The target is an ABC transporter permease from Bacillaceae, possibly a single domain of it: MGIRFLGLTTGPFRVPSKVSGDPVGTNPDIVLVEVMNPTHTDLEAEFFADFGTEPGSPLTHVFPSGVITFPADSLITLAVPVTFVPGQVVRVSMTGDVRRNGTLLEVEVIGIRSSDDMNEPTMFFRHHDLFPTNNITRPTLGGASSNGQWKFISK

The starting binder is a nanobody, numbered sequentially along its chain: EVQLVESGGGLVRAGGSLRLSCAASLRSFTISIIEMGWFRQDPGKEREFVAAIDWSSGSTSYPDSVKGRFTISKDNARNAVYLQMNNLKPEDTAVYYCAVRTYDSARYLGRIYWGQGTQVTVSS

Modelled complex:
Amino acid sequence: MGIRFLGLTTGPFRVPSKVSGDPVGTNPDIVLVEVMNPTHTDLEAEFFADFGTEPGSPLTHVFPSGVITFPADSLITLAVPVTFVPGQVVRVSMTGDVRRNGTLLEVEVIGIRSSDDMNEPTMFFRHHDLFPTNNITRPTLGGASSNGQWKFISK
Amino acid sequence: EVQLVESGGGLVRAGGSLRLSCAASLRSFTISIIEMGWFRQDPGKEREFVAAIDWSSGSTSYPDSVKGRFTISKDNARNAVYLQMNNLKPEDTAVYYCAVRTYDSARYLGRIYWGQGTQVTVSS
């Protein structure tokens, strides 16, 4: 039996064909992970994403963020390194100093439209929406290139 | 909390063989090895994957450039991996780095640790 990777996940959510209230074809295409460290201690976490496009096909596993240090009393926003399209079903997961009850890092996951940064309400996960999982896939040492690294968003 | 000690590098003529060794020292009982492997790097270039072995299953992987010439193996009791390099070519000249992917069950974090490297030089 392999090592258990205990963490939290959004569970699956679908990318819609538009941002709510807007015309079809104006879909959200970026998923952000917003991380607040409200404590007095530097904390660490790692983020993962996977998605499916069609039922019956294997999931696509995004190369993980690697362990990121979140300084005490800080906010860091990360972007999943994928431009999503309508109909994809996405799952964001995390390990490390992220507890179910939010006593360490506090996390939200949100979908946005990259052209104007408009939030998509149906792609919004507060920390309380996250639930435990031990089903987080990591690439092997020889897998996945450095292309598509998670990007820090400084705004 | 993990140290890697590499050995076995050196100078060899083309067509020759070398065997690299790498041992991992785990400083905490909550840390376990998930996978170990080897990378190599020429000055001024990015590291190139050479071989990996899954710690549980023993499954191995290699890029086409070394398939059939290089063999990775492990010794679970010693927390060690070995790279047998046969039919060496001048283009195999590089610094070879051991890598280990770990999981810390106390922190719920995985990390990759790297060795300091051992020089392999293949002369014509």
């Amino acid at each position: 039996m392999g090592i258990r990777f205990l963490g939290l996940t959004t569970g699956p959510f679908r990318v819609p064909s538009k941002v709510s209230g807007d015309p079809v074809g104006t879909n959200p295409d970026i998923v952000l992970v917003e991380v607040m460290n409200p404590t007095h201690t530097d904390l660490e976490a790692e983020f993962f994403a996977d998605f499916g496009t069609e039922p019956g096909s294997p999931l696509t596993h995004v190369f993980p963020s690697g362990v990121i240090t979140f300084p005490a009393d800080s906010l860091i926003t990360l972007a999943v390194p994928v431009t999503f399209v309508p109909g994809q079903v996405v799952r964001v997961s995390m390990t490390g100093d992220v507890r179910r009850n939010g006593t360490l890092l506090e996390v939200e996951v949100i979908g946005i439209r990259s052209s104007d940064d408009m939030n998509e309400p149906t792609m919004f996960f507060r920390h309380h929406d996250l639930f435990p999982t031990n089903n987080i896939t990591r690439p092997t040492l020889g897998g996945a290139s450095s292309n598509g690294q998670w990007k820090f968003i400084s705004k | 909390e993990v140290q890697l000690v590499e050995s076995g590098g050196g100078l060899v003529r083309a067509g020759g063989s070398l065997r690299l060794s790498c041992a991992a020292s785990l400083r905490s009982f909550t840390i376990s090895i998930i996978e170990m492997g080897w990378f190599r790097q020429d000055p001024g270039k990015e590291r190139e994957f050479v071989a990996a072995i899954d710690w549980s299953s023993g499954s191995t992987s290699y890029p086409d450039s070394v398939k059939g010439r290089f063999t990775i193996s492990k010794d679970n009791a010693r927390n060690a991996v070995y790279l047998q390099m046969n039919n060496l070519k001048p283009e195999d000249t590089a610094v070879y780095y051991c890598a280990v992917r770990t999981y810390d069950s106390a922190r719920y974090l995985g990390r990759i640790y790297w060795g300091q490297g051992t020089q392999v030089t293949v002369s014509s």

All structures and changes in binding described here are computational predictions, and none has been confirmed by measurement.

## Variant 1: Y108W

Y108W, in the binder's CDR3, is predicted to be beneficial and becomes the baseline. Tyrosine rests against the target's Leu6, while its backbone hydrogen-bonds to Thr95 and Gly96. Tryptophan keeps these interactions and extends over Gly7, Leu8, Gly96 and Arg99, so the gain probably comes from the larger ring covering more surface. The backbone of the binder's Ala106 also gains a hydrogen bond to target Arg99.

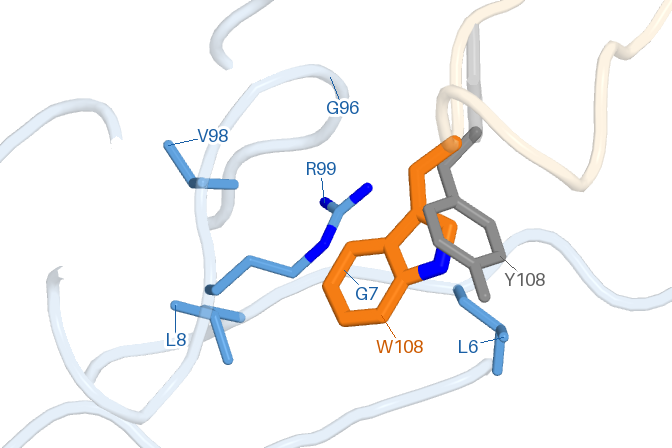
Y108W, with the old side chain in gray, the new one in orange and target residues, including Leu6, Gly7, Gly96 and Arg99, in blue. The close-ups each come from a single predicted structure, whose polar contacts are dashed; the text goes by what most predictions agree on, which may be fewer bonds.

## Variant 2: F29S/R107K/G110A

F29S/R107K/G110A is predicted to be neutral, leaving the baseline unchanged. CDR1 position 29 makes no stable contact with either side chain. In CDR3, Arg107 forms salt bridges with the target's Glu44 and Asp97, whereas lysine only grazes Gly96 and Asp97, and Ala110 remains peripheral. Those salt bridges may be dispensable here, unless another substitution offsets their loss.

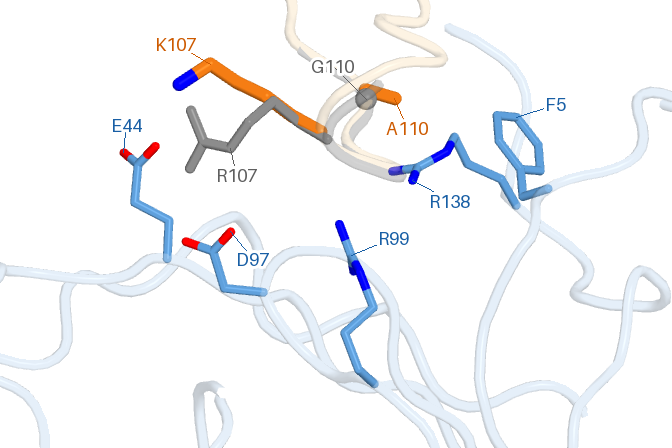
R107K and G110A near the target's Phe5, Glu44, Asp97 and Arg138.

## Variant 3: G110A

Alone, G110A is predicted to be tolerated without benefit and is not kept. Glycine lightly touches the target's Glu46, Val67 and Arg138, and alanine adds only a glancing contact with Phe5. The methyl group seems to fit but to bury little surface.

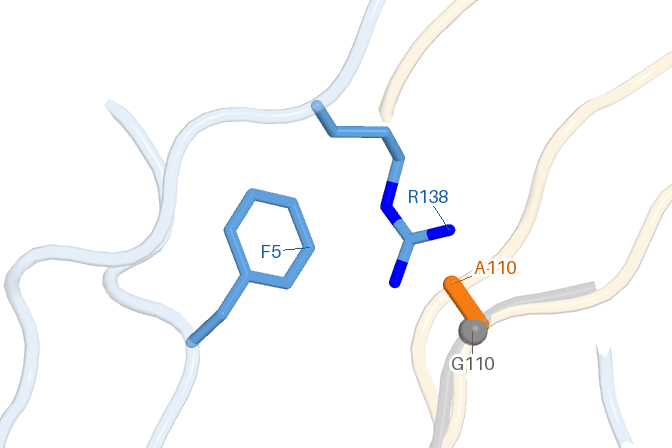
G110A beside the target's Phe5 and Arg138.

## Variant 4: R101S/G110A/I112V

With R101S/G110A/I112V, all in CDR3, the modelled interface improves, and this becomes the baseline. Arg101 hydrogen-bonds to the backbone of target Pro139 but brings its positive charge close to Arg138. Serine gives up both the bond and the likely repulsion. Ala110 now settles against Arg138, and Val112 preserves the contact with target Leu141.

Relief of charge repulsion is a plausible explanation, but the substitutions cannot be credited separately. Since G110A alone was neutral, the gain appears to need at least one of the others.

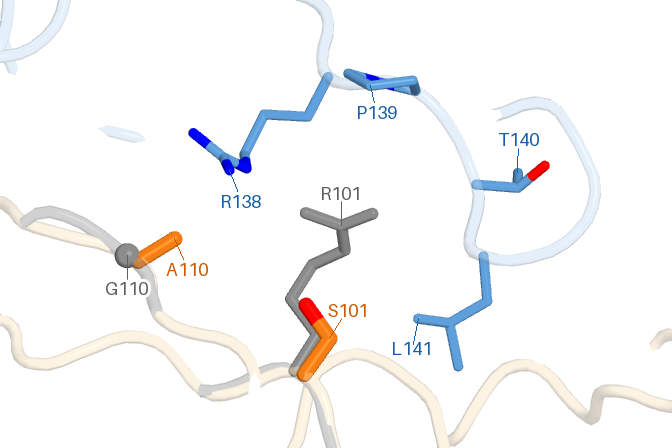
R101S and G110A alongside the target's Arg138, Pro139, Thr140 and Leu141.

## Variant 5: I34V/Y103L/R107S

I34V/Y103L/R107S is predicted to be strongly deleterious. In the baseline, Ile34 in CDR1 and Tyr103 in CDR3 cover the target's Ile3 and Phe5, and Tyr103 hydrogen-bonds to the Leu6 backbone. The variant shrinks both and removes the charge of Arg107. No reliable binding pose emerges, so the cause cannot be located.

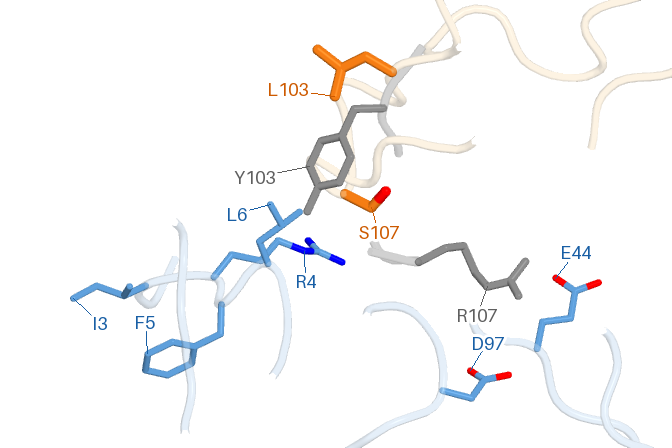
Y103L and R107S with the target's Ile3, Phe5, Leu6, Glu44 and Asp97.

## Variant 6: M36L

The CDR1 substitution M36L is predicted to be neutral and is not carried forward. Both hydrophobic side chains only brush the target's Leu141, suggesting that this position contributes little directly.

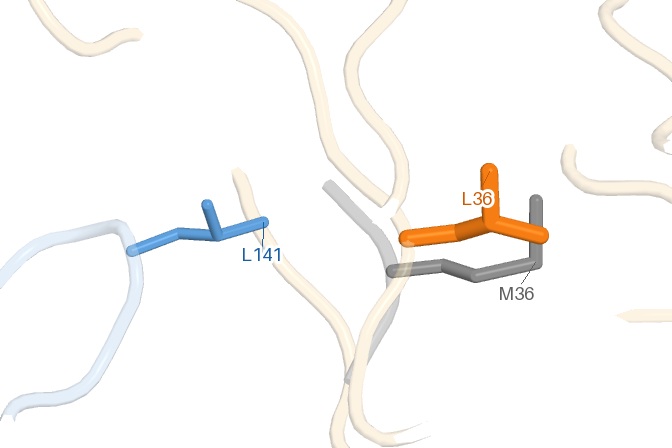
M36L near the target's Leu141.

## Variant 7: Y103F/W108G/A110G

The modelled interface deteriorates sharply with Y103F/W108G/A110G in CDR3. Phe103 still meets the target's Phe5 but loses Ile3 and, lacking a hydroxyl, the hydrogen bond to Leu6. Gly108 keeps its backbone hydrogen bonds but surrenders all the ring's packing, while Gly110 loosens the contact with target Arg138. The backbone bonds appear unable to compensate for so much lost side-chain contact.

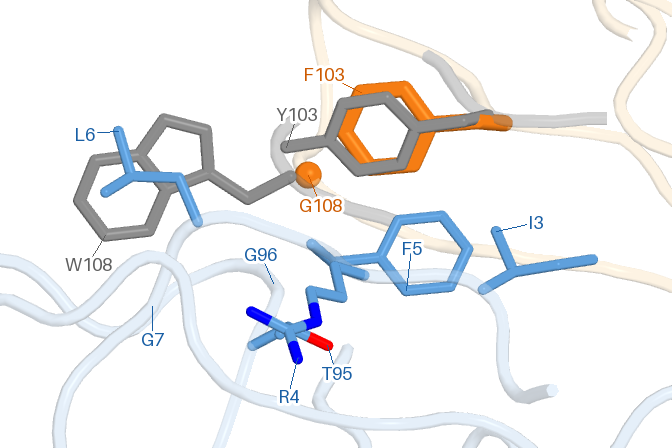
W108G and Y103F beside the target's Ile3, Phe5, Leu6, Gly7 and Gly96.

## Variant 8: S101P/W108Y/A110G

S101P/W108Y/A110G, also in CDR3, is predicted to be very damaging. Pro101 gains contact with the target's Leu141, but the binder's Val112 loses it. Tyr108 retains Leu6 without reaching Gly7 or Val98, and Gly110 only skims Arg138. The result agrees with the earlier preference for tryptophan, although proline may also distort the loop.

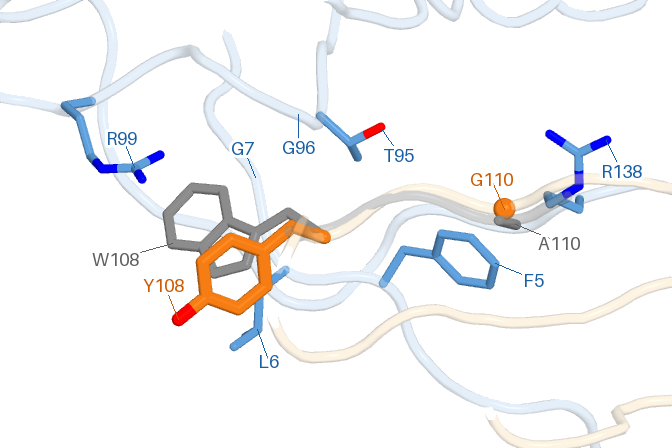
W108Y and A110G with the target's Leu6, Gly7, Gly96 and Arg138.

## Variant 9: S56Y/Y103R/W108Q

For S56Y/Y103R/W108Q, the prediction is strongly deleterious. Ser56 in CDR2 grazes the target's Met1 and Gly2, while tyrosine finds no steady partner. Arg103 keeps only Phe5. Gln108 touches Leu6 and hydrogen-bonds to its backbone but loses Gly7, Gly96 and Val98. Flexible polar side chains probably replace aromatic rings poorly on this largely nonpolar surface.

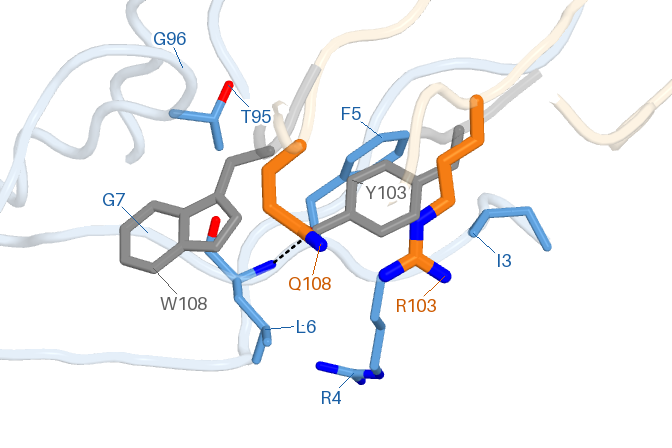
W108Q and Y103R near the target's Ile3, Phe5, Leu6, Gly7 and Gly96.

## Variant 10: R111P

R111P, in CDR3, makes the modelled interface deteriorate greatly. Proline trades the salt bridge to the target's Glu44 for contact with Val67. Elsewhere, the binder's Tyr103 loses its hydrogen bond to Leu6, and Trp108 its packing against Gly96. Both the missing charge and a proline-induced shift of the loop could contribute.

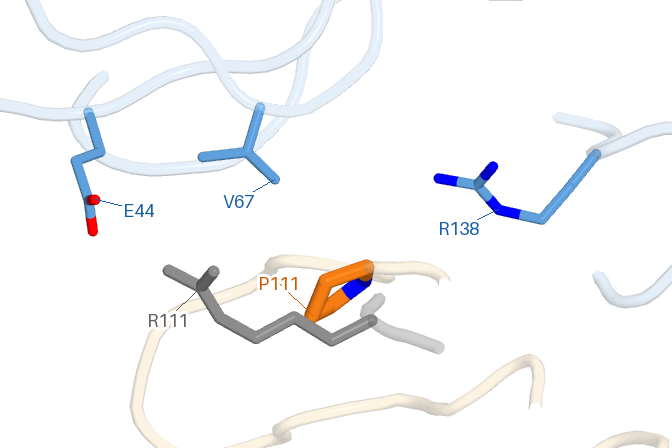
R111P with the target's Glu44, Val67 and Arg138.

## Variant 11: L109V

Although chemically conservative, L109V in CDR3 is predicted to be highly damaging. Leucine nestles among the target's Ala45, Val67 and Gly96, whereas the valine variant cannot be placed with confidence. Valine is shorter and branches next to the backbone, so it may fail to reach into this patch.

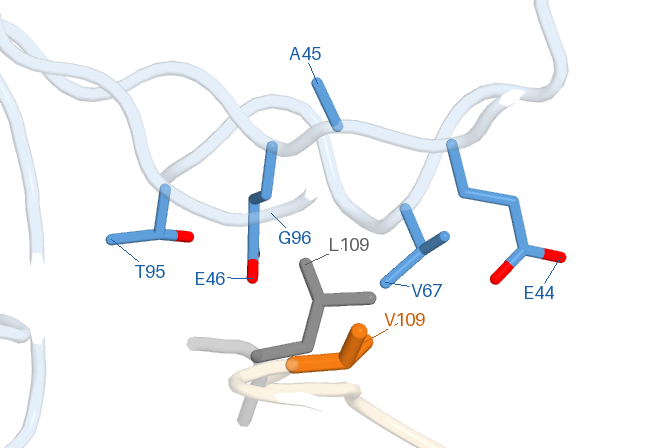
L109V near the target's Ala45, Val67 and Gly96.

## Variant 12: S32D/L109S/R111N

S32D/L109S/R111N is predicted to be severely deleterious. It adds a charge in CDR1, where Ser32 just touches the target's Ile3, and removes both the hydrophobic bulk of Leu109 and the charge that pairs Arg111 with target Glu44. The pose becomes uncertain. Either CDR3 change could suffice, given the single substitutions at those positions.

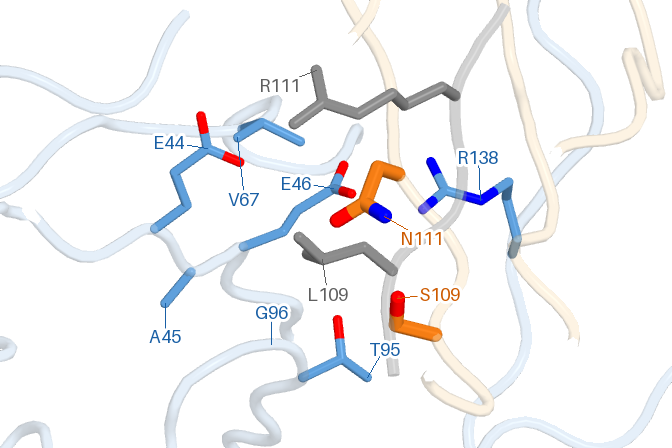
L109S and R111N with the target's Glu44, Ala45, Val67 and Gly96.

## Variant 13: E35D/L109K/R111E

A large deterioration of the modelled interface follows E35D/L109K/R111E. No dependable pose is found, so the explanation rests on the baseline. There, Glu35 in CDR1 lies against the target's Thr140 and Leu141 and hydrogen-bonds to the Leu141 backbone, which the shorter aspartate may not reach. Lys109 would bring charge into a nonpolar patch, and Glu111 would be expected to repel target Glu44.

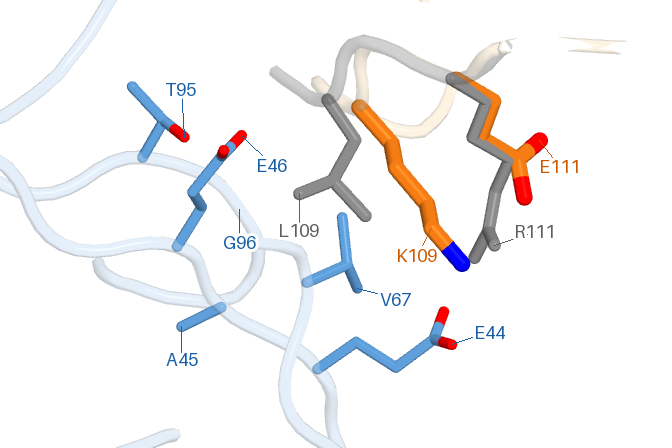
L109K and R111E, overlaid on the baseline pose, near the target's Glu44, Ala45, Val67 and Gly96.

## Variant 14: S105P/W108Y/A110G

The CDR3 combination S105P/W108Y/A110G is predicted to be strongly damaging. Neither serine nor proline at 105 engages the target steadily. Tyr108 contacts the target's Leu6 and Arg99 but loses Gly7, Gly96 and Val98 packing, and Gly110 again slackens against Arg138. Variant 8 shares W108Y/A110G, which casts suspicion on that pair, though each variant also introduces a proline.

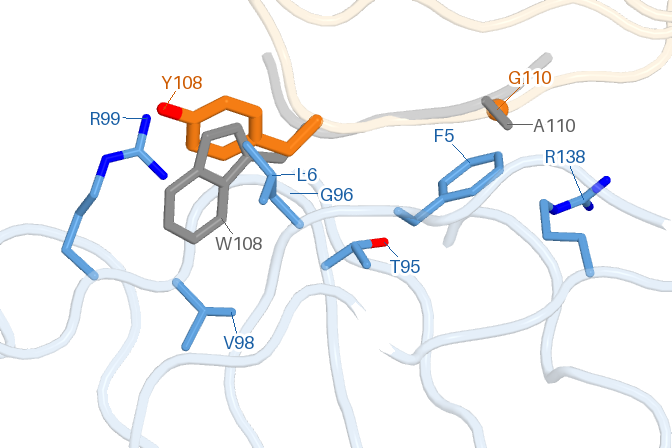
W108Y and A110G beside the target's Leu6, Val98, Arg99 and Arg138.

## Variant 15: E35W/L109S/R111A

With E35W/L109S/R111A, the modelled interface deteriorates severely, and no trustworthy pose remains. Tryptophan puts a bulky ring where CDR1 meets the target's Leu141, while the two small CDR3 residues would forfeit the packing around Val67 and the salt bridge to Glu44. Their individual costs cannot be separated.

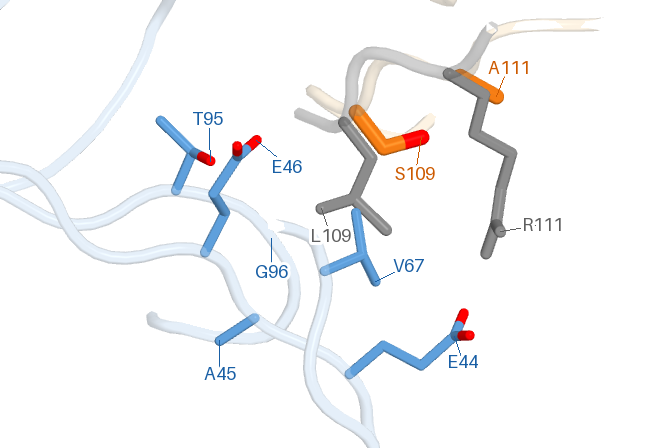
L109S and R111A, superimposed on the baseline pose, with the target's Glu44, Ala45, Val67 and Gly96.

## Variant 16: L109T

L109T is predicted to be highly deleterious, again without a credible pose. Threonine shares valine's short, branched shape and adds a hydroxyl. Since valine fares poorly too, the patch at the target's Ala45, Val67 and Gly96 seems to need leucine's reach and shape as well as its hydrophobicity.

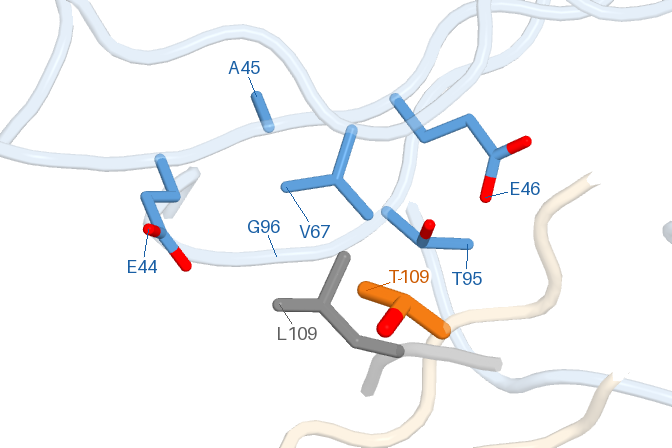
L109T beside the target's Ala45, Val67 and Gly96.

## Variant 17: E35R

On its own, E35R in CDR1 is predicted to be very damaging and leaves the pose unresolved. Glutamate's carboxylate can accept a hydrogen bond from the backbone of target Leu141. Arginine's side chain is a donor and is also longer, so it probably suits neither the bonding nor the space.

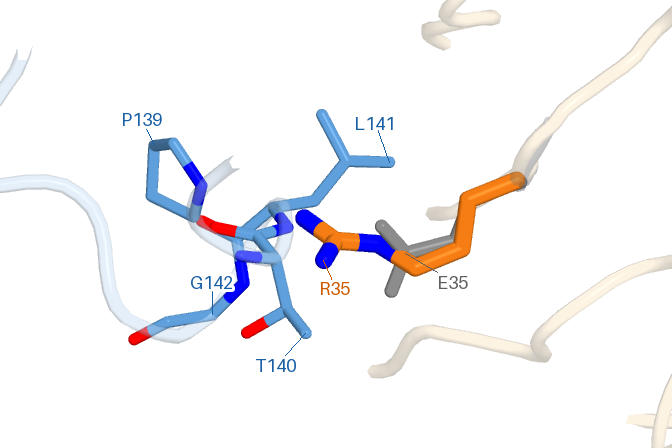
E35R, laid onto the baseline pose, near the target's Thr140, Leu141 and Gly142.

## Variant 18: A52D/A106E/R111S

A52D/A106E/R111S is predicted to be strongly deleterious. In CDR2, Asp52 exchanges nonpolar contact with the target's Leu141 for a hydrogen bond to the Gly142 backbone. In CDR3, Glu106 bonds to target Arg99 through its backbone without forming a salt bridge, and Ser111 loses Glu44. The new hydrogen bonds apparently do not repay the lost packing and charge pairing.

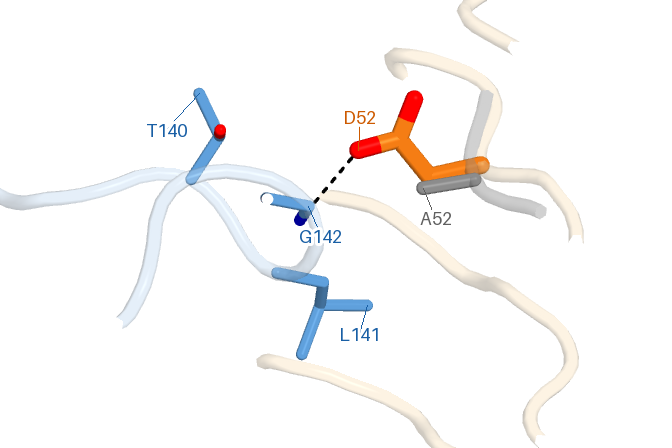
A52D with the target's Thr140, Leu141 and Gly142.

## What the predictions favor

The best design is variant 4, which carries R101S/Y108W/G110A/I112V. It has a confidently modelled interface and is predicted to be a large improvement on the start.

Its sequence is: EVQLVESGGGLVRAGGSLRLSCAASLRSFTISIIEMGWFRQDPGKEREFVAAIDWSSGSTSYPDSVKGRFTISKDNARNAVYLQMNNLKPEDTAVYYCAVSTYDSARWLARVYWGQGTQVTVSS

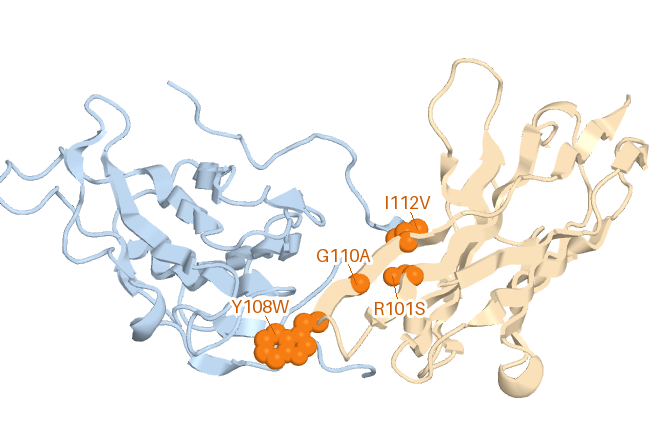
The final complex, with the target in pale blue, the binder in pale orange and side chains that differ from the start as orange spheres.

The predictions favor a CDR3 with tryptophan at 108, spread over the target's Leu6, Gly7, Gly96 and Val98, and leucine at 109, fitted among Ala45, Val67 and Gly96. They also favor Arg111 paired with target Glu44, and Glu35 bonded to the backbone of target Leu141. Each of these four positions is supported by a single substitution.

Less directly, they favor keeping the binder's Ile34 and Tyr103 over the target's Ile3 and Phe5, and a nonpolar surround for Leu141, supplied by framework Phe39 and Phe49 together with Ala52 and Val112. Near target Arg138, small uncharged residues at binder positions 101 and 110 appear suitable. Positions 29 and 36, and lysine at 107, show some latitude.

The changes to avoid are shorter or polar residues at 109, smaller side chains at 108, charge reversal at 35 and replacement of Arg111. Every variant adding a proline to CDR3 is also predicted to fare poorly, although only R111P tests one alone.